# Side-chain choices for a minibinder against a cupin domain-containing protein

The site on this target, a cupin domain-containing protein, poses a mixed chemical problem. Hydrophobic side chains lie close to acidic ones across its strands, loops and short helices, so a binder has to cover nonpolar surface while accommodating groups that are costly to take out of water.

Target sequence, possibly one domain of the protein: MPRNVDRSLTGRIGRVTGRVGPGTIGEVMLPFRGGTSAFHAHPFDKTSIFAVGDEVLVIYYEPPQTVYVDELPDVLRHEPTEPRR

Starting design, a helical minibinder of 94 residues: NFNLSPEEVLRSMILIGGKFFGSSPAEMRRVRARAEEVFRREPELLRDVVEIVSRFKTEREVRTFFRAMYSLLMYGLLDEFADFIRRMARRANQ

The predicted pose of the binder on its target:
Amino acid sequence: MPRNVDRSLTGRIGRVTGRVGPGTIGEVMLPFRGGTSAFHAHPFDKTSIFAVGDEVLVIYYEPPQTVYVDELPDVLRHEPTEPRR
Amino acid sequence: NFNLSPEEVLRSMILIGGKFFGSSPAEMRRVRARAEEVFRREPELLRDVVEIVSRFKTEREVRTFFRAMYSLLMYGLLDEFADFIRRMARRANQ
Repeated sequence: MPRNVDRSLTGRIGRVTGRVGPGTIGEVMLPFRGGTSAFHAHPFDKTSIFAVGDEVLVIYYEPPQTVYVDELPDVLRHEPTEPRR
Repeated sequence: NFNLSPEEVLRSMILIGGKFFGSSPAEMRRVRARAEEVFRREPELLRDVVEIVSRFKTEREVRTFFRAMYSLLMYGLLDEFADFIRRMARRANQ
């Protein structure tokens, strides 16, 4: 039985901070150990492209620093209708 | 909209996830059993999934959500699976 509750990122929502796509080194920021950390990010389907600022869903986490991501369904996104803080 | 019954949610999640991860039939049965155990203990979670999925507009959204659910179950992360559903239900109510 895996004992990686504190290390599992599958199911978390991240924000793209470096363009994610095939043939590039992408980056997403994710909650991690009480803070936020940067992870290398790849599209899980190997073809999708995600722009900086996009919210993405982590489908698979490859420890220590890599995640595979896919599109976050629209109904699950935070709607930015307020001015920035 | 995707108006799936609870049984359709389970079946579709297993088929979509199993195909995506290349699971054997035996592994797919194990994953389904894990899902059933969680939903037996907390039946509201399955109702929450049905409601969340009913709000999706595209098949891609359904596949992404079910793949995340399957991934958590496949790795035996059952507490995280339940928590994932609770968090997504909260966001869907936003």

All structures and substitution effects here are computed predictions, not measurements. Each variant is made from the best design so far and compared with it.

## 1. Tryptophan in place of Ile52

Tryptophan in place of the binder's Ile52 is predicted to impair binding severely. The isoleucine, in helix 3, only grazes the target's Leu76, and with tryptophan the complex cannot be modelled reliably. The large indole may disturb the binder's own packing. Ile52 stays.

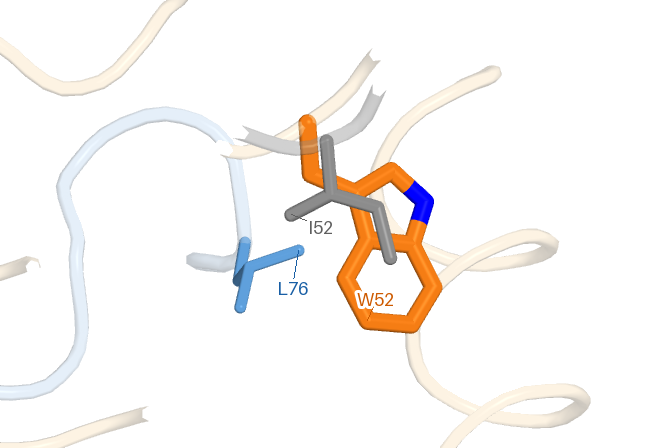
Tryptophan (orange) in place of the binder's Ile52 (gray), with the target's Leu76 in blue. Here and below, any dashes link polar atoms that lie close in one sampled model; the text goes by what most predictions agree on, which may be fewer bonds.

## 2. Leucine in place of Glu80

With leucine in place of Glu80, predicted binding is impaired, so glutamate is kept. This helix 5 residue rests against the target's Val5, while the variant has no dependable binding mode. Leucine would seem a natural partner for valine, so that contact does not explain the loss.

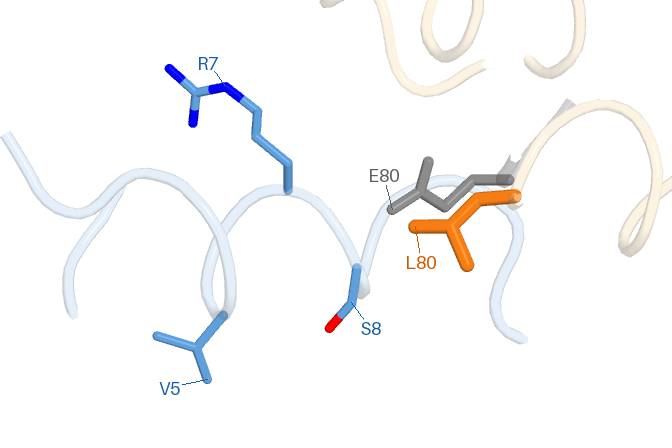
Leucine in place of Glu80, with target residues Val5, Arg7 and Ser8.

## 3. Aspartate in place of Arg60

Aspartate in place of Arg60 is expected to impair binding and is dropped. From helix 4, the arginine forms salt bridges with the target's Asp70 and Glu71, lies against the latter, and hydrogen-bonds to its Ser48. The variant's placement is uncertain, but a negative charge facing those carboxylates probably turns attraction into repulsion.

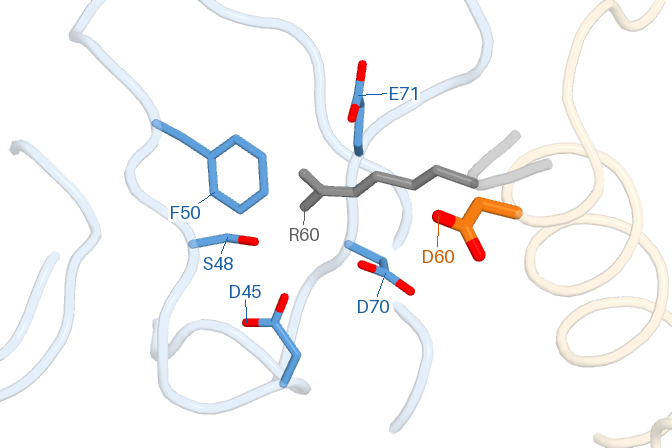
Aspartate in place of Arg60, with target residues Asp45, Ser48, Phe50, Asp70 and Glu71.

## 4. Tyrosine in place of Phe21

Tyrosine in place of Phe21 leaves predicted binding about the same. The phenylalanine, in helix 1, sits against the target's Phe44, whereas tyrosine only brushes target residues Phe44, Ile59 and Tyr60. Elsewhere, the binder's Arg67 loses its salt bridge to the target's Asp70. The added hydroxyl seems to offer no net benefit, and Phe21 remains.

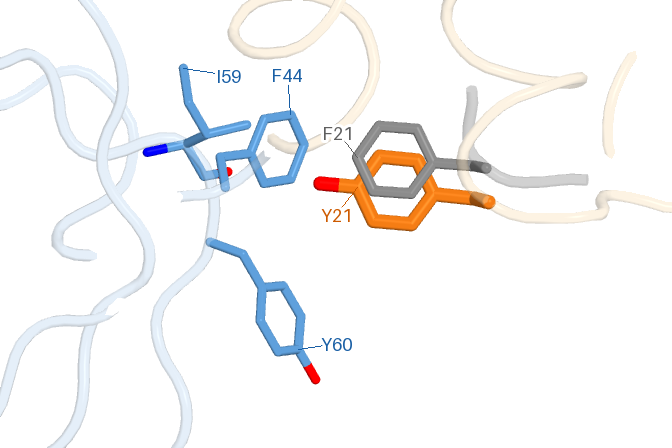
Tyrosine in place of Phe21, with target residues Phe44, Ile59 and Tyr60.

## 5. Lysine in place of Arg60

Little change in binding is predicted for lysine in place of Arg60. Lysine preserves the hydrogen bond to the target's Ser48 and the salt bridge to its Glu71, though not the packing against that glutamate. Both this position and the binder's Arg67 lose their bridges to the target's Asp70.

Set beside the aspartate result, this suggests that a long, positive side chain matters more than the exact pairing. Arginine is retained.

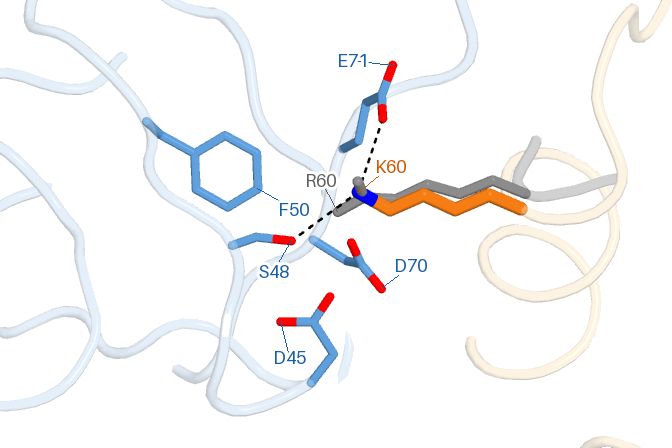
Lysine in place of Arg60, with target residues Asp45, Ser48, Phe50, Asp70 and Glu71.

## 6. Methionine in place of Phe56

Methionine in place of Phe56 is predicted to be roughly neutral for binding. From the loop after helix 3, phenylalanine covers the target's Pro73, Val75 and Leu76, and methionine keeps all but Leu76. A flexible hydrophobic chain appears to be an adequate stand-in, but Phe56 stays.

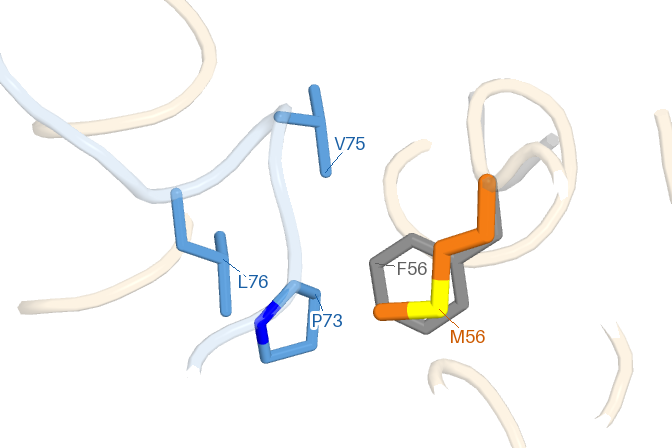
Methionine in place of Phe56, with target residues Pro73, Val75 and Leu76.

## 7. Tyrosine in place of Ile52

Tyrosine in place of Ile52 is predicted to impair binding. Isoleucine makes only glancing contact with the target's Leu76, yet no convincing complex emerges with tyrosine. Since tryptophan also fares poorly, a reasonable inference is that this part of helix 3 has little room for a large ring. Isoleucine is kept.

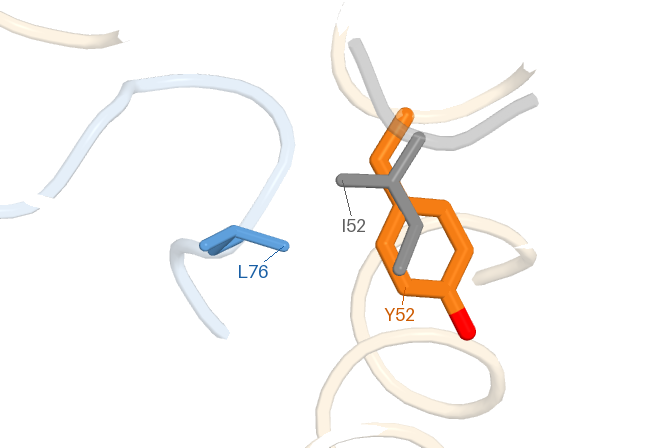
Tyrosine in place of Ile52, with the target's Leu76.

## 8. Tyrosine in place of Arg60

Modelled binding is impaired by tyrosine in place of Arg60, and arginine remains. The variant cannot be positioned with confidence, but a neutral phenol could not reproduce arginine's salt bridges to the target's Asp70 and Glu71. Of the replacements tried here, only lysine holds level, which points to positive charge as the useful property.

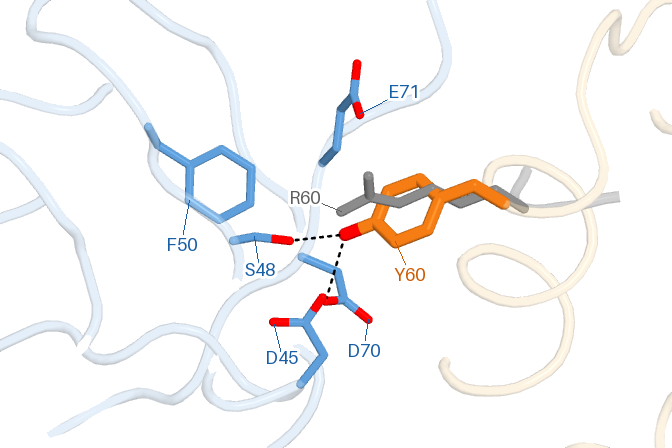
Tyrosine in place of Arg60, with target residues Asp45, Ser48, Phe50, Asp70 and Glu71.

## 9. Methionine in place of Ala68

Methionine in place of Ala68 is expected to impair binding. The alanine, in helix 4, lightly touches the target's Thr10, Leu57 and Ile59, while methionine yields no trustworthy arrangement of the chains. Light contact need not mean spare room, and a longer side chain may push the helix off the target. Ala68 stays.

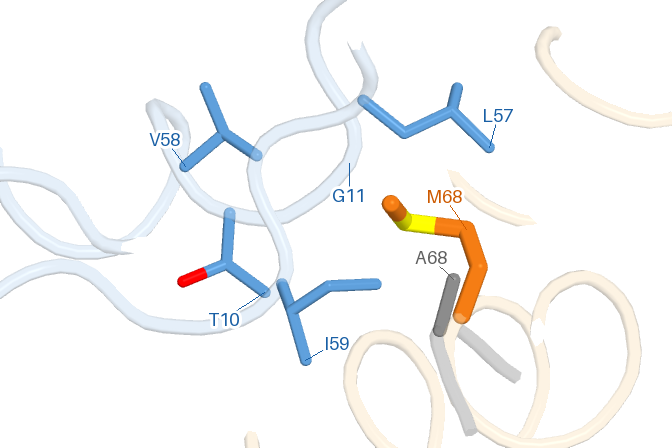
Methionine in place of Ala68, with target residues Thr10, Gly11, Leu57, Val58 and Ile59.

## 10. Tyrosine in place of Arg67

Tyrosine in place of Arg67 is predicted to improve binding, and this variant becomes the best design so far. The helix 4 position gives up a salt bridge with the target's Asp70 and instead packs against its Phe44 and Ile59. The binder's Arg91 also gains a salt bridge to the target's Glu55.

Covering hydrophobic surface with a ring is plausibly worth more than the old ion pair, which also disappears in variants 4 and 5 without evident cost.

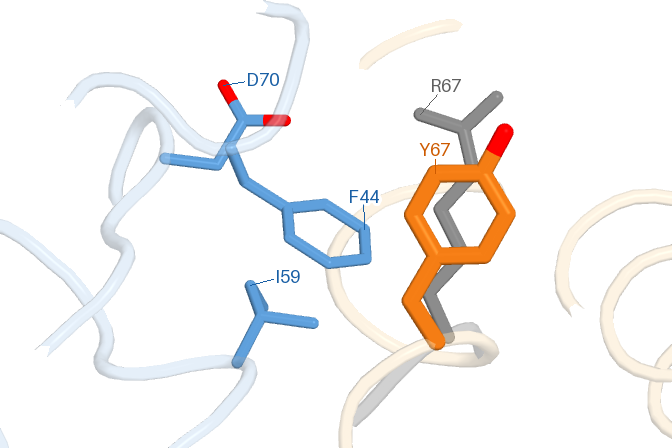
Tyrosine in place of Arg67, with target residues Phe44, Ile59 and Asp70.

## 11. Isoleucine in place of Glu61

With isoleucine in place of Glu61, binding is predicted to be impaired. The glutamate, in helix 4, sits near the like charges of the target's Glu71 and Asp74, but it also contacts the target's Pro73 and hydrogen-bonds to the backbone of Asp74. Isoleucine lies against Glu71 and Pro73 and loses that bond.

New packing of binder Thr64 against target Ile59, and of binder Gln94 against target His78, does not compensate. The hydrogen bond may outweigh the repulsion, and Glu61 is kept.

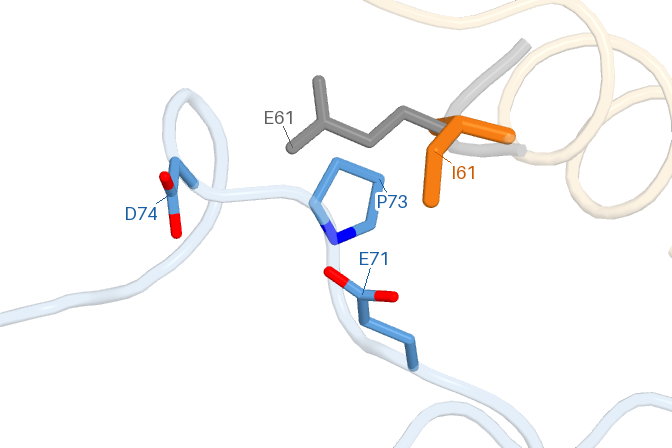
Isoleucine in place of Glu61, with target residues Glu71, Pro73 and Asp74.

## 12. Glutamine in place of Tyr75

Glutamine in place of Tyr75 is predicted to improve binding greatly and is carried forward with Tyr67. Both side chains reach from helix 4 to the target's Tyr60, and the salt bridge between binder Arg91 and target Glu55 is lost. These contacts do not account for the gain. A slimmer, flexible amide might fit beside the target's ring more easily, but that is conjecture.

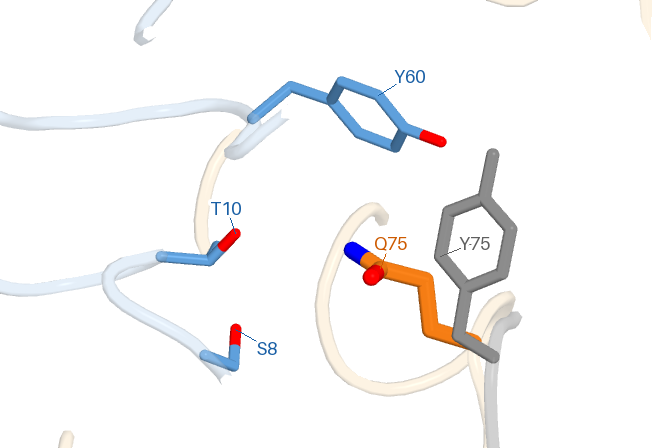
Glutamine in place of Tyr75, with target residues Ser8, Thr10 and Tyr60.

## 13. Aspartate in place of Thr64

Aspartate in place of Thr64 sharply impairs predicted binding and is discarded. The threonine, in helix 4, touches the target's Asp70 and hydrogen-bonds to it. Aspartate contacts the target's Ile59 and Asp70, but trades the hydrogen bond for a close approach of negative charges, the likely source of the penalty.

The binder's Arg60 also loses its packing and salt bridge with target Glu71. Farther off, binder Phe21 shifts from the target's Phe44 to its Tyr60, and binder Glu80 gains packing and a salt bridge with target Arg7.

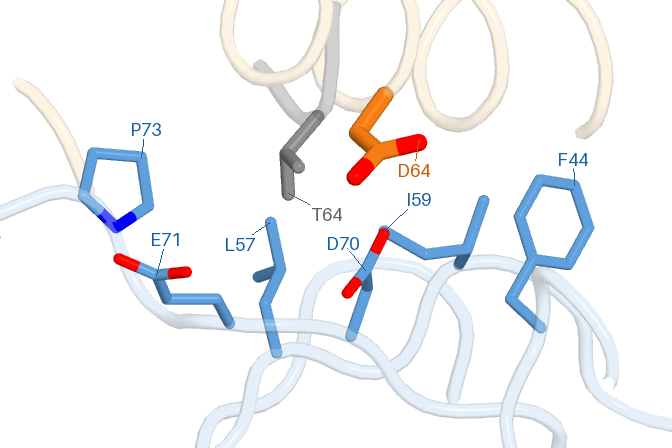
Aspartate in place of Thr64, with target residues Phe44, Leu57, Ile59, Asp70, Glu71 and Pro73.

## 14. Serine in place of Thr64

Serine in place of Thr64 is expected to improve binding, and it joins Tyr67 and Gln75 in the best design so far. Serine still rests against the target's Asp70, but its hydrogen bond goes to the backbone of the target's Glu71. Binder Arg91 regains its salt bridge with target Glu55, while binder Arg60 loses one with target Asp45.

Shedding threonine's methyl group may let the hydroxyl find a better orientation, without the charge that aspartate brings.

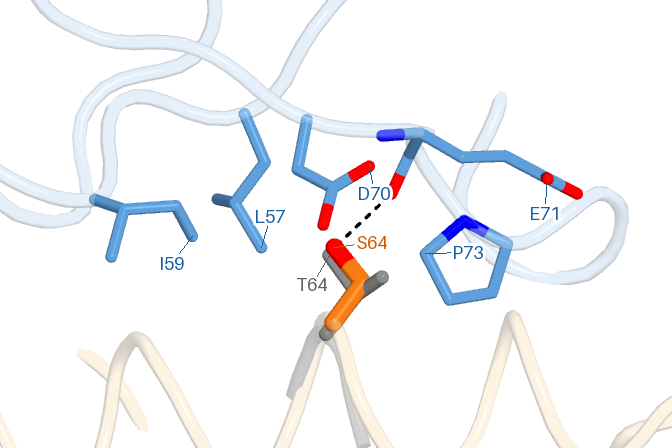
Serine in place of Thr64, with target residues Leu57, Ile59, Asp70, Glu71 and Pro73.

## 15. Lysine in place of Arg55

Lysine in place of Arg55 makes little difference to predicted binding. Either residue leans from helix 3 onto the target's Val75, presumably through the hydrocarbon stretch that both possess. The bridge from binder Arg91 to target Glu55 disappears again, suggesting that it is not decisive. Arg55 stays.

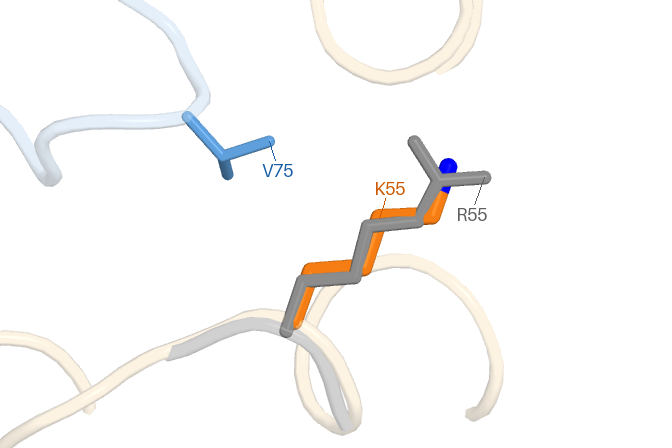
Lysine in place of Arg55, with the target's Val75.

## 16. Glutamate in place of Leu15

With glutamate in place of Leu15, computed binding is essentially unchanged. Neither residue makes a consistent target contact from this helix 1 position, which probably explains why so large a chemical change matters so little. Leucine is retained.

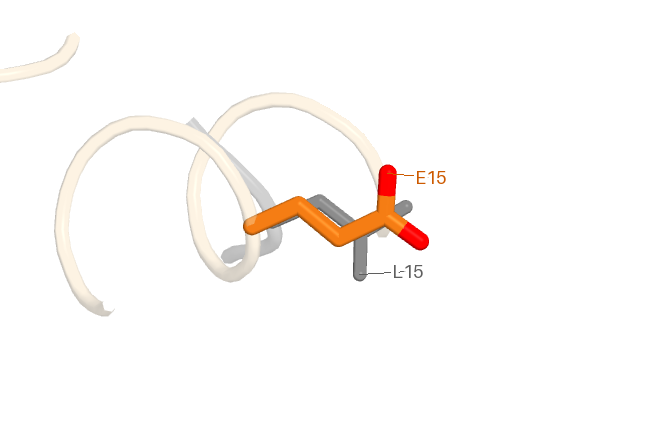
Glutamate in place of Leu15, with no target residue near enough to be drawn.

## What this target wants from a binder

The best design overall carries serine in place of Thr64, tyrosine in place of Arg67 and glutamine in place of Tyr75. It is predicted to bind far better than the starting design, and its interface is modelled with confidence.

Final sequence: NFNLSPEEVLRSMILIGGKFFGSSPAEMRRVRARAEEVFRREPELLRDVVEIVSRFKTEREVRSFFYAMYSLLMQGLLDEFADFIRRMARRANQ

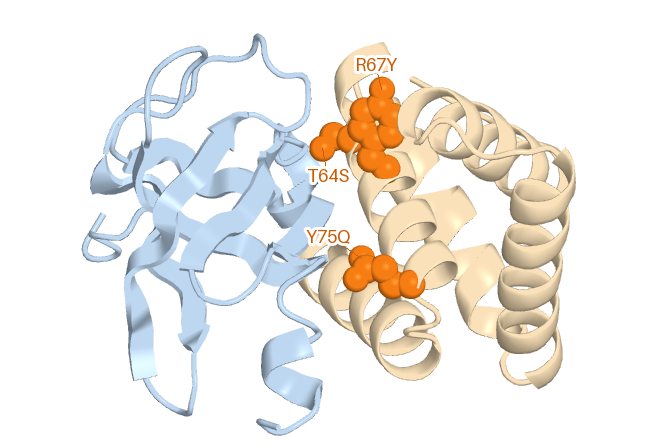
The final complex, with the target pale blue, the binder pale orange and the side chains that differ from the start as orange spheres.

Helix 4 carries much of the interface. Facing the target's acidic stretch from Asp70 to Asp74, the predictions favor a long, positive side chain at binder position 60, a glutamate that bonds to the target backbone at 61, and a small, neutral hydroxyl at 64. Farther along, they favor tyrosine at 67 against the target's Phe44 and Ile59, alanine at 68 against its Leu57, and glutamine at 75 beside its Tyr60.

Hydrophobic contacts surround this helix. The binder's Phe20 and Phe21 meet the target's Phe44, and position 56 accepts phenylalanine or methionine over the target's Pro73 and Val75. In helix 5, binder residues Phe84, Met88 and Arg91 together cover the target's Ile13, Leu57 and Leu76, although no variant tests them.

The predictions argue against aspartate at binder positions 60 and 64, tyrosine at 60, large aromatics at 52 and methionine at 68. They also favor keeping the binder's Glu61 and Glu80 over the branched hydrophobic residues tried there, even though each has a nonpolar neighbor on the target.